Researcher: The target is a BTB domain-containing protein from Glomeraceae, possibly just one domain of it: MFTQFFSKLSQNYIEILNDDEYYDVTIEVGEDPNVKIFRAHMIILCHRSPFLRRTLTSNKRNDNNALAHIELPNISSETFQIILRYLYGGIFSSDEQDTLDIFKF

The starting design is a 79-residue minibinder: SEEEVREARELLAVLKIIEKEVKEGVKRAEKAMRALMKNNGPSNSKTIVAIILYDAFKNDLKEVQEAIKEVEEYLEENQ

Computed backbone of the complex, before any changes:
Amino acid sequence: MFTQFFSKLSQNYIEILNDDEYYDVTIEVGEDPNVKIFRAHMIILCHRSPFLRRTLTSNKRNDNNALAHIELPNISSETFQIILRYLYGGIFSSDEQDTLDIFKF
Amino acid sequence: SEEEVREARELLAVLKIIEKEVKEGVKRAEKAMRALMKNNGPSNSKTIVAIILYDAFKNDLKEVQEAIKEVEEYLEENQ
């Protein structure tokens, strides 16, 4: 509901997620043979998550010429795609939450 | 104006619905984060993603609560 009310504002950020220009983070999700690489933007991730802010700024400090990289081998790409869209201002219904790997513990 | 007050009441109703949903998200993410931390440790991918989601829900809850406060103050001043 909150994201629906602000859906016009969030459209620009979702369009940025789909745009392959200016990405500065890669995220490798899953394990062979189902690995998927996501491209993302540090400024968005760090704004949305203090944890990612600490993680990404620490790693990038050691190599100014390399893209920041995160590996998440024990999570499905479907789960991560939903979460990534939410970070960028997408919709996140309770039905979508029920499908996530992290809530099956 | 009367139109502005009506629109503010409608916005408040929507914000209250959003607040309830985000509060449930925070509770769910916190529970997952605590269980995953205990059972799988802080470096496990699922633990990390649960922390990220918890962060996002907490930030959204703060923003929706601030918006509710602003709308409520407007309505108190313009009843």
């Amino acid at each position: 509901m909150f994201t629906q009310f602000f859906s016009k504002l969030s459209q620009n950020y979702i369009e940025i997620l789909n745009d392959d220009e200016y990405y500065d983070v890669t995220i490798e999700v899953g394990e062979d043979p189902n690995v998927k690489i996501f491209r993302a933007h540090m400024i968005i991730l760090c704004h949305r998550s203090p944890f990612l802010r600490r993680t990404l700024t620490s790693n990038k400090r050691n190599d100014n010429n390399a893209l920041a990289h995160i590996e998440l081998p024990n999570i499905s790409s479907e789960t991560f795609q939903i979460i990534l869209r939410y970070l960028y201002g997408g919709i996140f219904s309770s039905d979508e939450q029920d499908t996530l790997d992290i809530f099956k513990f | 104006s009367e139109e502005e007050v009506r629109e503010a009441r409608e916005l408040l109703a929507v914000l209250k619905i959003i607040e309830k949903e985000v509060k449930e998200g925070v509770k769910r993410a916190e529970k997952a984060m605590r269980a995953l931390m205990k059972n799988n440790g802080p470096s496990n991918s699922k633990t990390i993603v649960a922390i990220i989601l918890y962060d996002a829900f907490k930030n959204d809850l703060k923003e929706v609560q601030e918006a509710i406060k602003e709308v409520e103050e407007y309505l108190e001043e313009n009843q």

Where do they meet?

Modeller: All the structures and effects we discuss are computed, not measured. The binder's second helix lies along a hydrophobic patch that includes target F51, L52, I83, Y86, L87 and F92. At the polar edge, binder D55, N59 and D60 meet target R48, S49 and their neighbours. The first helix reaches target Q97, D98, F103 and F105. Each design edits the binder and is compared with the parent sequence, the best one so far.

Researcher: Would E63L be expected to mature affinity?

Modeller: No, predicted affinity stays about flat. Neither glutamate nor leucine at this second-helix position keeps in touch with the target, so the added hydrophobicity seems to have nothing to bury against. The parent sequence stays.

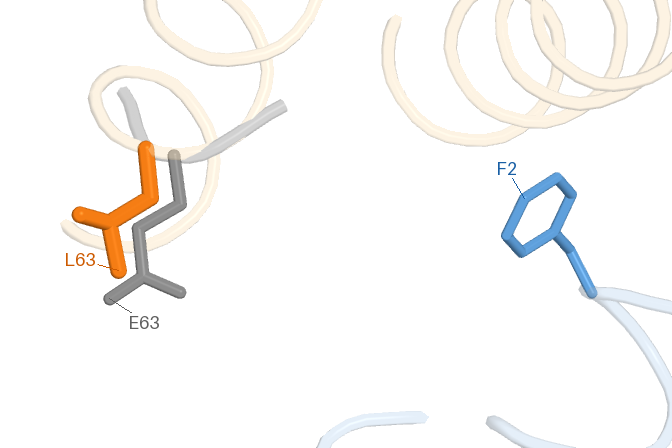
E63L near target F2, with the old side chain gray, the new one orange and target residues blue. Throughout, dashed lines are the polar contacts of just the one model drawn; a bond that most other predictions lack is treated as absent in the text.

Researcher: Is I18H/I48E/D60S predicted to be better, worse or a tie?

Modeller: Far worse, with no reliable binding arrangement. Binder I18 has no stable contact to lose, but I48 rests against target F51 and L72, and D60 forms a salt bridge with target R48 and a hydrogen bond to Y86. A charge on the hydrophobic patch or the loss of that salt bridge could each be costly, though their effects can't be separated.

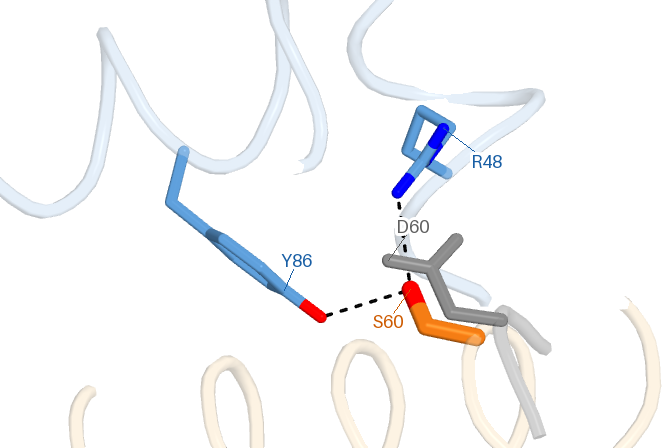
D60S beside target R48 and Y86.

Researcher: After S45W/K46Y/A56M, does predicted binding go down?

Modeller: Yes, steeply, and the binder can't be placed with confidence. In the parent sequence, S45 touches target L72 and I75, K46 touches target I102, and A56 touches target Y86. All three replacements are bulkier, so crowding along the second helix is a plausible cause.

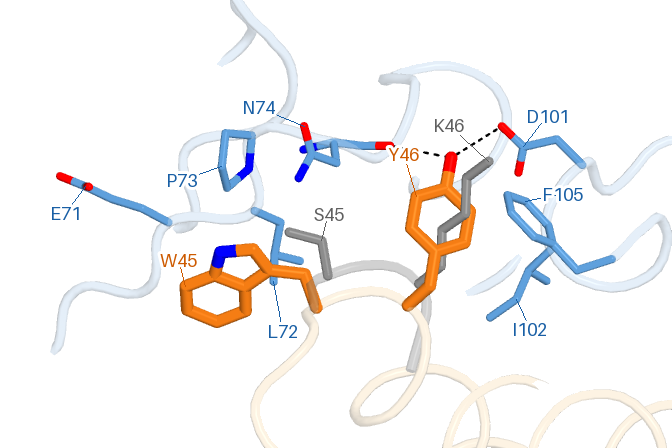
S45W/K46Y with target E71 to N74, D101, I102 and F105.

Researcher: Does the prediction make A35S a gain, a loss or neutral?

Modeller: Essentially neutral, so it isn't kept. The alanine, in the first helix, leans on target F105, and the more polar serine gives that up. This small contact appears dispensable.

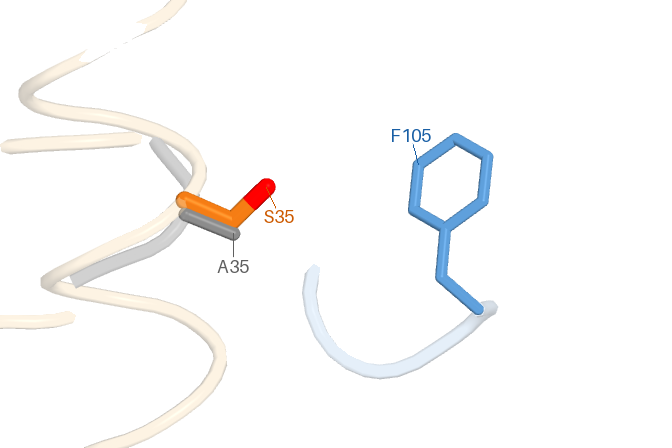
A35S beside target F105.

Researcher: Does D55K weaken or strengthen the modelled association?

Modeller: It weakens it greatly, leaving no trustworthy pose. The aspartate sits against target S49 and P50, hydrogen bonding to S49 and the backbone of F51. A short carboxylate suits the exposed backbone NH groups at the start of a target helix. Lysine is long and positive and can't accept those bonds, which probably explains the collapse.

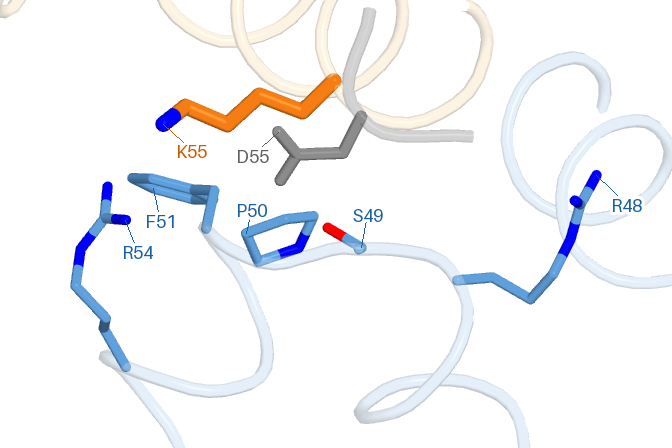
D55K with target R48, S49, P50, F51 and R54.

Researcher: Would F57W count as affinity-maturing?

Modeller: No, it erodes predicted affinity. The phenylalanine nestles against target Y86 and F92. Tryptophan keeps both, reaches target S93, S94 and Q97, and hydrogen bonds to Q97, while binder N59 loses its bond to the backbone of target R48. That bond also disappears with E63L at no clear cost, so the contacts don't readily explain the decline.

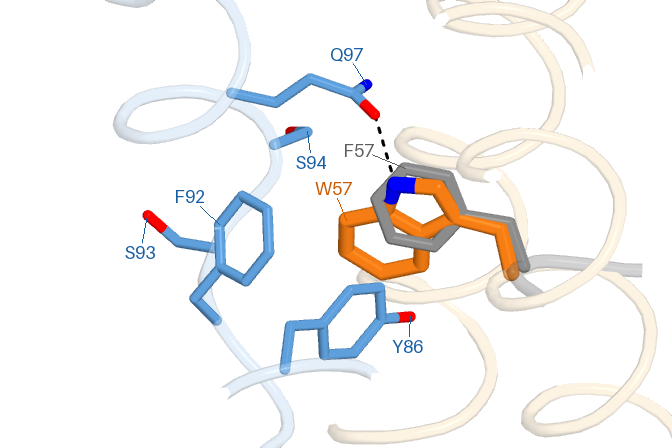
F57W with target Y86, F92, S93, S94 and Q97.

Researcher: How does N59H compare in the prediction: better, worse or level?

Modeller: Far better, and it becomes the parent sequence. The asparagine hydrogen bonds only to the backbone of target R48, whereas histidine bonds to both H47 and R48. Its ring can donate and accept hydrogen bonds, which seems to suit this polar edge. Nearby, binder D60 settles against target Y86, while binder K46 and V49 gain target I75, and binder L36 and V49 let go of target I102.

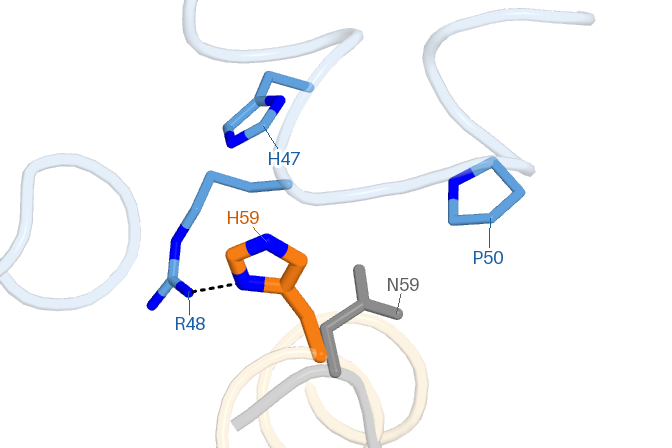
N59H with target H47, R48 and P50.

Researcher: Is binding expected to fall with I18F/A50L/I52H?

Modeller: Yes, sharply, and no dependable pose emerges. In the parent sequence, I18 touches target F2, A50 grazes target I102, and I52 sits against target L52 and L87. Putting a polar histidine between those leucines is a likely problem, but the two larger side chains may contribute.

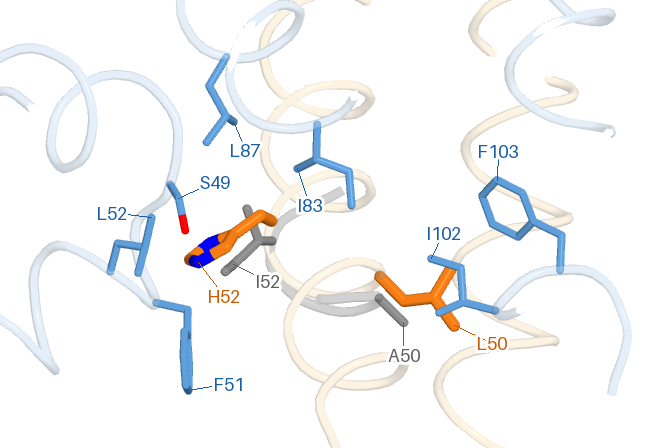
I52H/A50L laid onto the parent sequence's pose, with target residues including F51, L52, I83, L87 and I102.

Researcher: Is R28M/V49L/F57H a predicted gain, a loss or neutral?

Modeller: A loss. Methionine gives up the arginine's salt bridge with target D98 and hydrogen bond to Q97, and only brushes the surface. Binder L49 adds target F80 and I102 to the valine's I75 and I83. Binder H57 stays against target Y86 and F92 and hydrogen bonds to Y86 and Q97. Those additions may not repay the lost charge pair or the more polar ring, but no edit is isolated.

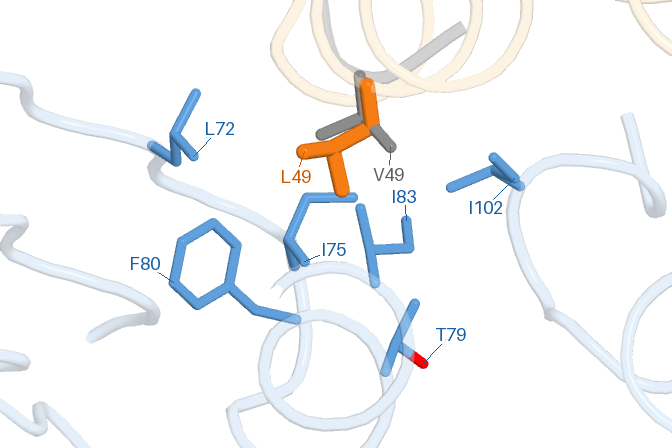
V49L with target L72, I75, T79, F80, I83 and I102.

Researcher: Does L53Y tighten or loosen the modelled association?

Modeller: It loosens it. The leucine sits among target I83, Y86, F92 and F103. Tyrosine loses F92 and extends to target Q97, L100 and I102, while binder R28 and K46 lose some of their packing. The larger ring may be pushing neighbouring contacts apart.

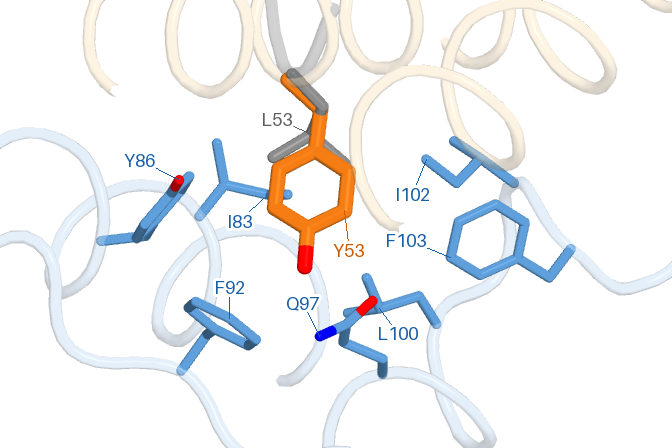
L53Y with target I83, Y86, F92, Q97, L100, I102 and F103.

Researcher: Would K46A/F57I/D60E improve predicted affinity?

Modeller: No, it erodes it severely, and the binder's placement becomes uncertain. Alanine can't reproduce the salt bridge from binder K46 to target D101, and isoleucine removes the aromatic ring beside target Y86 and F92. Glutamate keeps the charge of binder D60, but its extra length may spoil the geometry with target R48 and Y86. Any of these could matter.

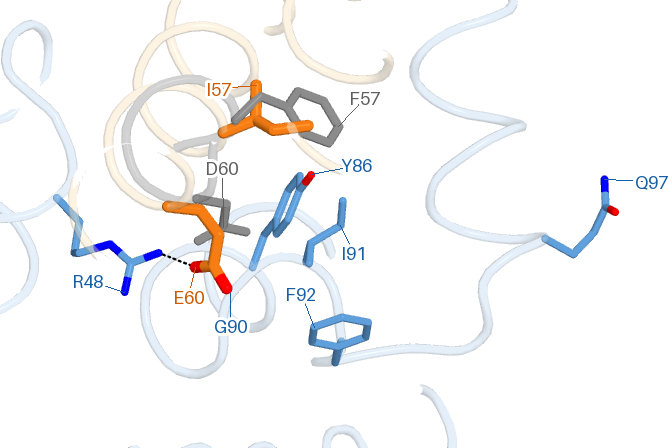
D60E/F57I with target R48, Y86, G90, I91, F92 and Q97.

Researcher: Does R28K/A56L/F57H come out better, worse or tied in the model?

Modeller: Worse. Lysine keeps the salt bridge to target D98 but loses Q97. Binder L56 adds target R48 and L87 to the alanine's Y86, and H57 again hydrogen bonds to target Y86 and Q97. Both designs with F57H decline, which casts suspicion on it without isolating it.

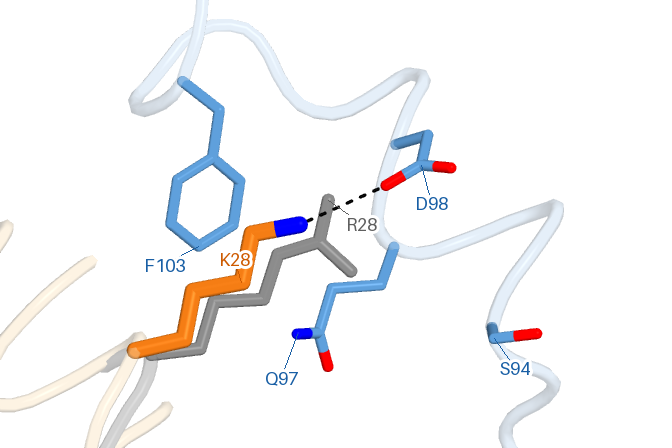
R28K with target S94, Q97, D98 and F103.

Researcher: Does predicted binding drop after L53A?

Modeller: No, it stays about level, and the parent sequence stands. Alanine only skims target I83 and F103 and loses Y86 and F92, while binder L36 regains target I102. Taken with L53Y, this suggests the position tolerates an empty space better than a bulky, polar-tipped ring.

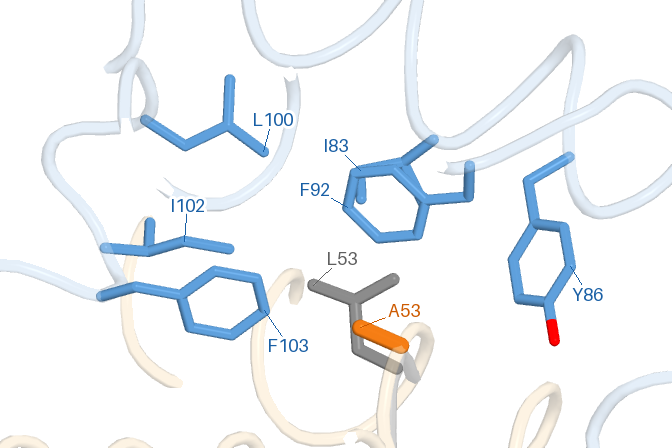
L53A with target I83, Y86, F92, L100, I102 and F103.

Researcher: How would you label R28L/F57Y/H59R from the prediction: gain, loss or neutral?

Modeller: A large loss. Leucine still touches target Q97 and F103 but can't form the salt bridge to D98. Tyrosine keeps the phenylalanine's partners, target Y86 and F92. Arginine bonds to target H47 but no longer to R48, whose positive charge may repel it, and binder D55 loses target S49. Disruption of the polar edge is a reasonable explanation, though the blame can't be assigned to one edit.

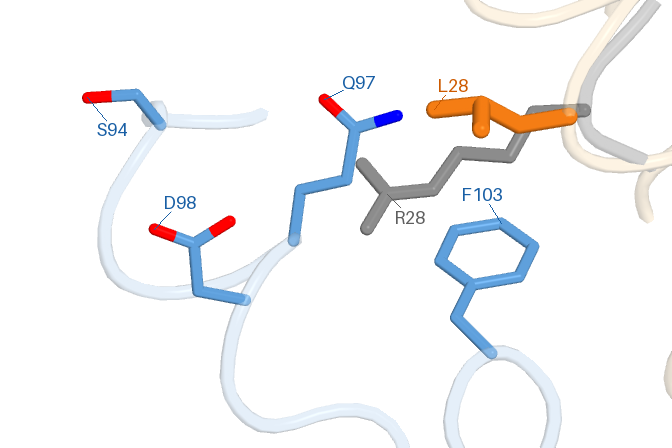
R28L with target S94, Q97, D98 and F103.

Researcher: Is L11M/A29S/E70I expected to weaken or strengthen the association?

Modeller: Neither to any clear degree, so it isn't carried forward. Binder positions 11 and 70 make no lasting contact before or after, and position 29 just grazes target F103 as either alanine or serine. The interface is essentially unchanged.

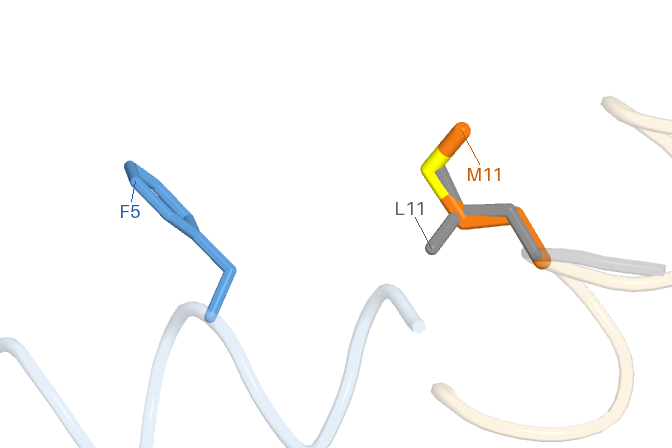
L11M near target F5.

Researcher: Would I18K/E21F/G25L mature affinity in the prediction?

Modeller: Yes, it does, and it becomes the parent sequence. Binder position 18 leaves target F2, and the lysine lies along target I91 and F92, hydrogen bonding to the I91 backbone. The glutamate has no stable partner, whereas binder F21 meets target I91, E96, T99 and L100. The glycine only brushes target Q97, whereas binder L25 covers target T99 and F103.

The pose shifts, bringing binder E7, L11 and A29 onto target F2, F6 and F103, respectively, while binder R28 loses its salt bridge to target D98. The first helix seems to gain a broader hydrophobic face, with the credit belonging to the three edits together.

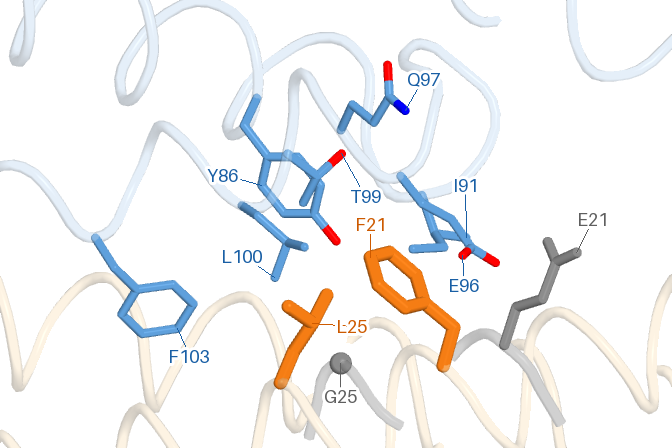
E21F/G25L with target Y86, I91, E96, Q97, T99, L100 and F103.

Researcher: Is L11F/V14Y/A32K predicted to be better, worse or even?

Modeller: About even, so the parent sequence stays. Binder F11 touches target F2 and F6 just as leucine does, and Y14 adds target F92 to the valine's T3. Binder K32 reaches target F105, which the alanine doesn't in this pose, and bonds to its backbone. However, binder L36 loses F105, K46 loses its own bond there, and E7 leaves target F2. The gains and losses may simply cancel.

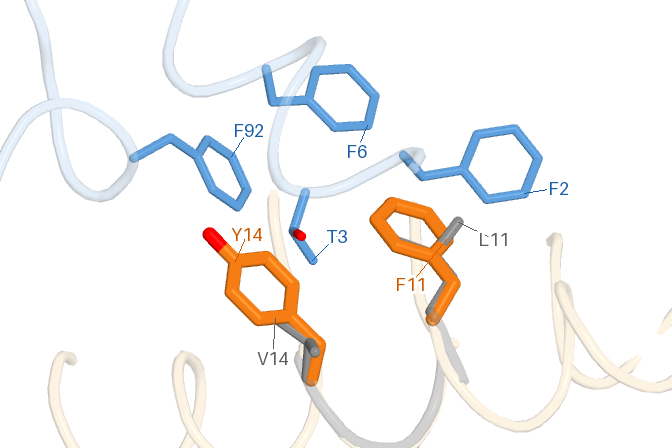
L11F/V14Y with target F2, T3, F6 and F92.

Researcher: Which design is best overall, and what does this target want?

Modeller: The best carries I18K/E21F/G25L/N59H, with a confident modelled interface and far better predicted binding than the start: SEEEVREARELLAVLKIKEKFVKELVKRAEKAMRALMKNNGPSNSKTIVAIILYDAFKHDLKEVQEAIKEVEEYLEENQ

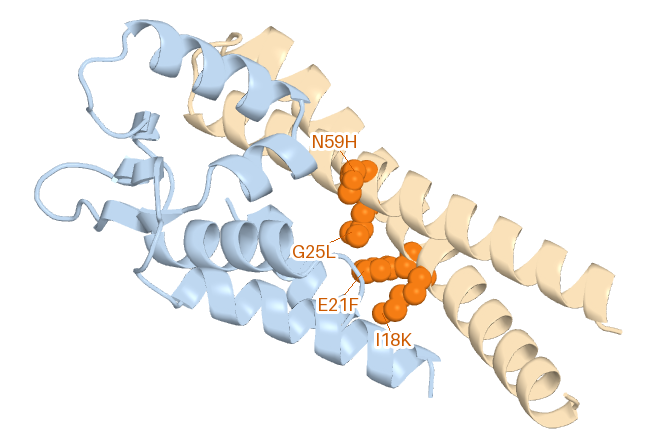
The whole final complex, with the target pale blue, the binder pale orange and side chains that differ from the start as orange spheres.

Modeller: The predictions favor a hydrophobic second helix with a precise polar edge. Binder I48, I51 and I52 cover target F51, L52, L72 and L87, while small A56 and aromatic F57 sit against target Y86. At the edge, they favor aspartate at binder position 55 for target S49 and the F51 backbone, and histidine at 59 for target H47 and R48. Binder D60 pairs with target R48 and Y86, though it is never changed alone.

On the first helix, they favor K18, F21 and L25 as a set, with a backbone hydrogen bond to target I91 and hydrophobic cover over T99, L100 and F103. In that pose, the salt bridge from binder R28 is unnecessary.

They disfavor lysine at binder position 55, tyrosine at 53, where alanine is tolerated, and tryptophan at 57. Polar replacements at 48 and 52, and extra bulk at 45, 46 and 56, are also suspect, but only from combined edits. Extra contacts alone don't ensure stronger predicted binding, and edits away from the interface make little difference here.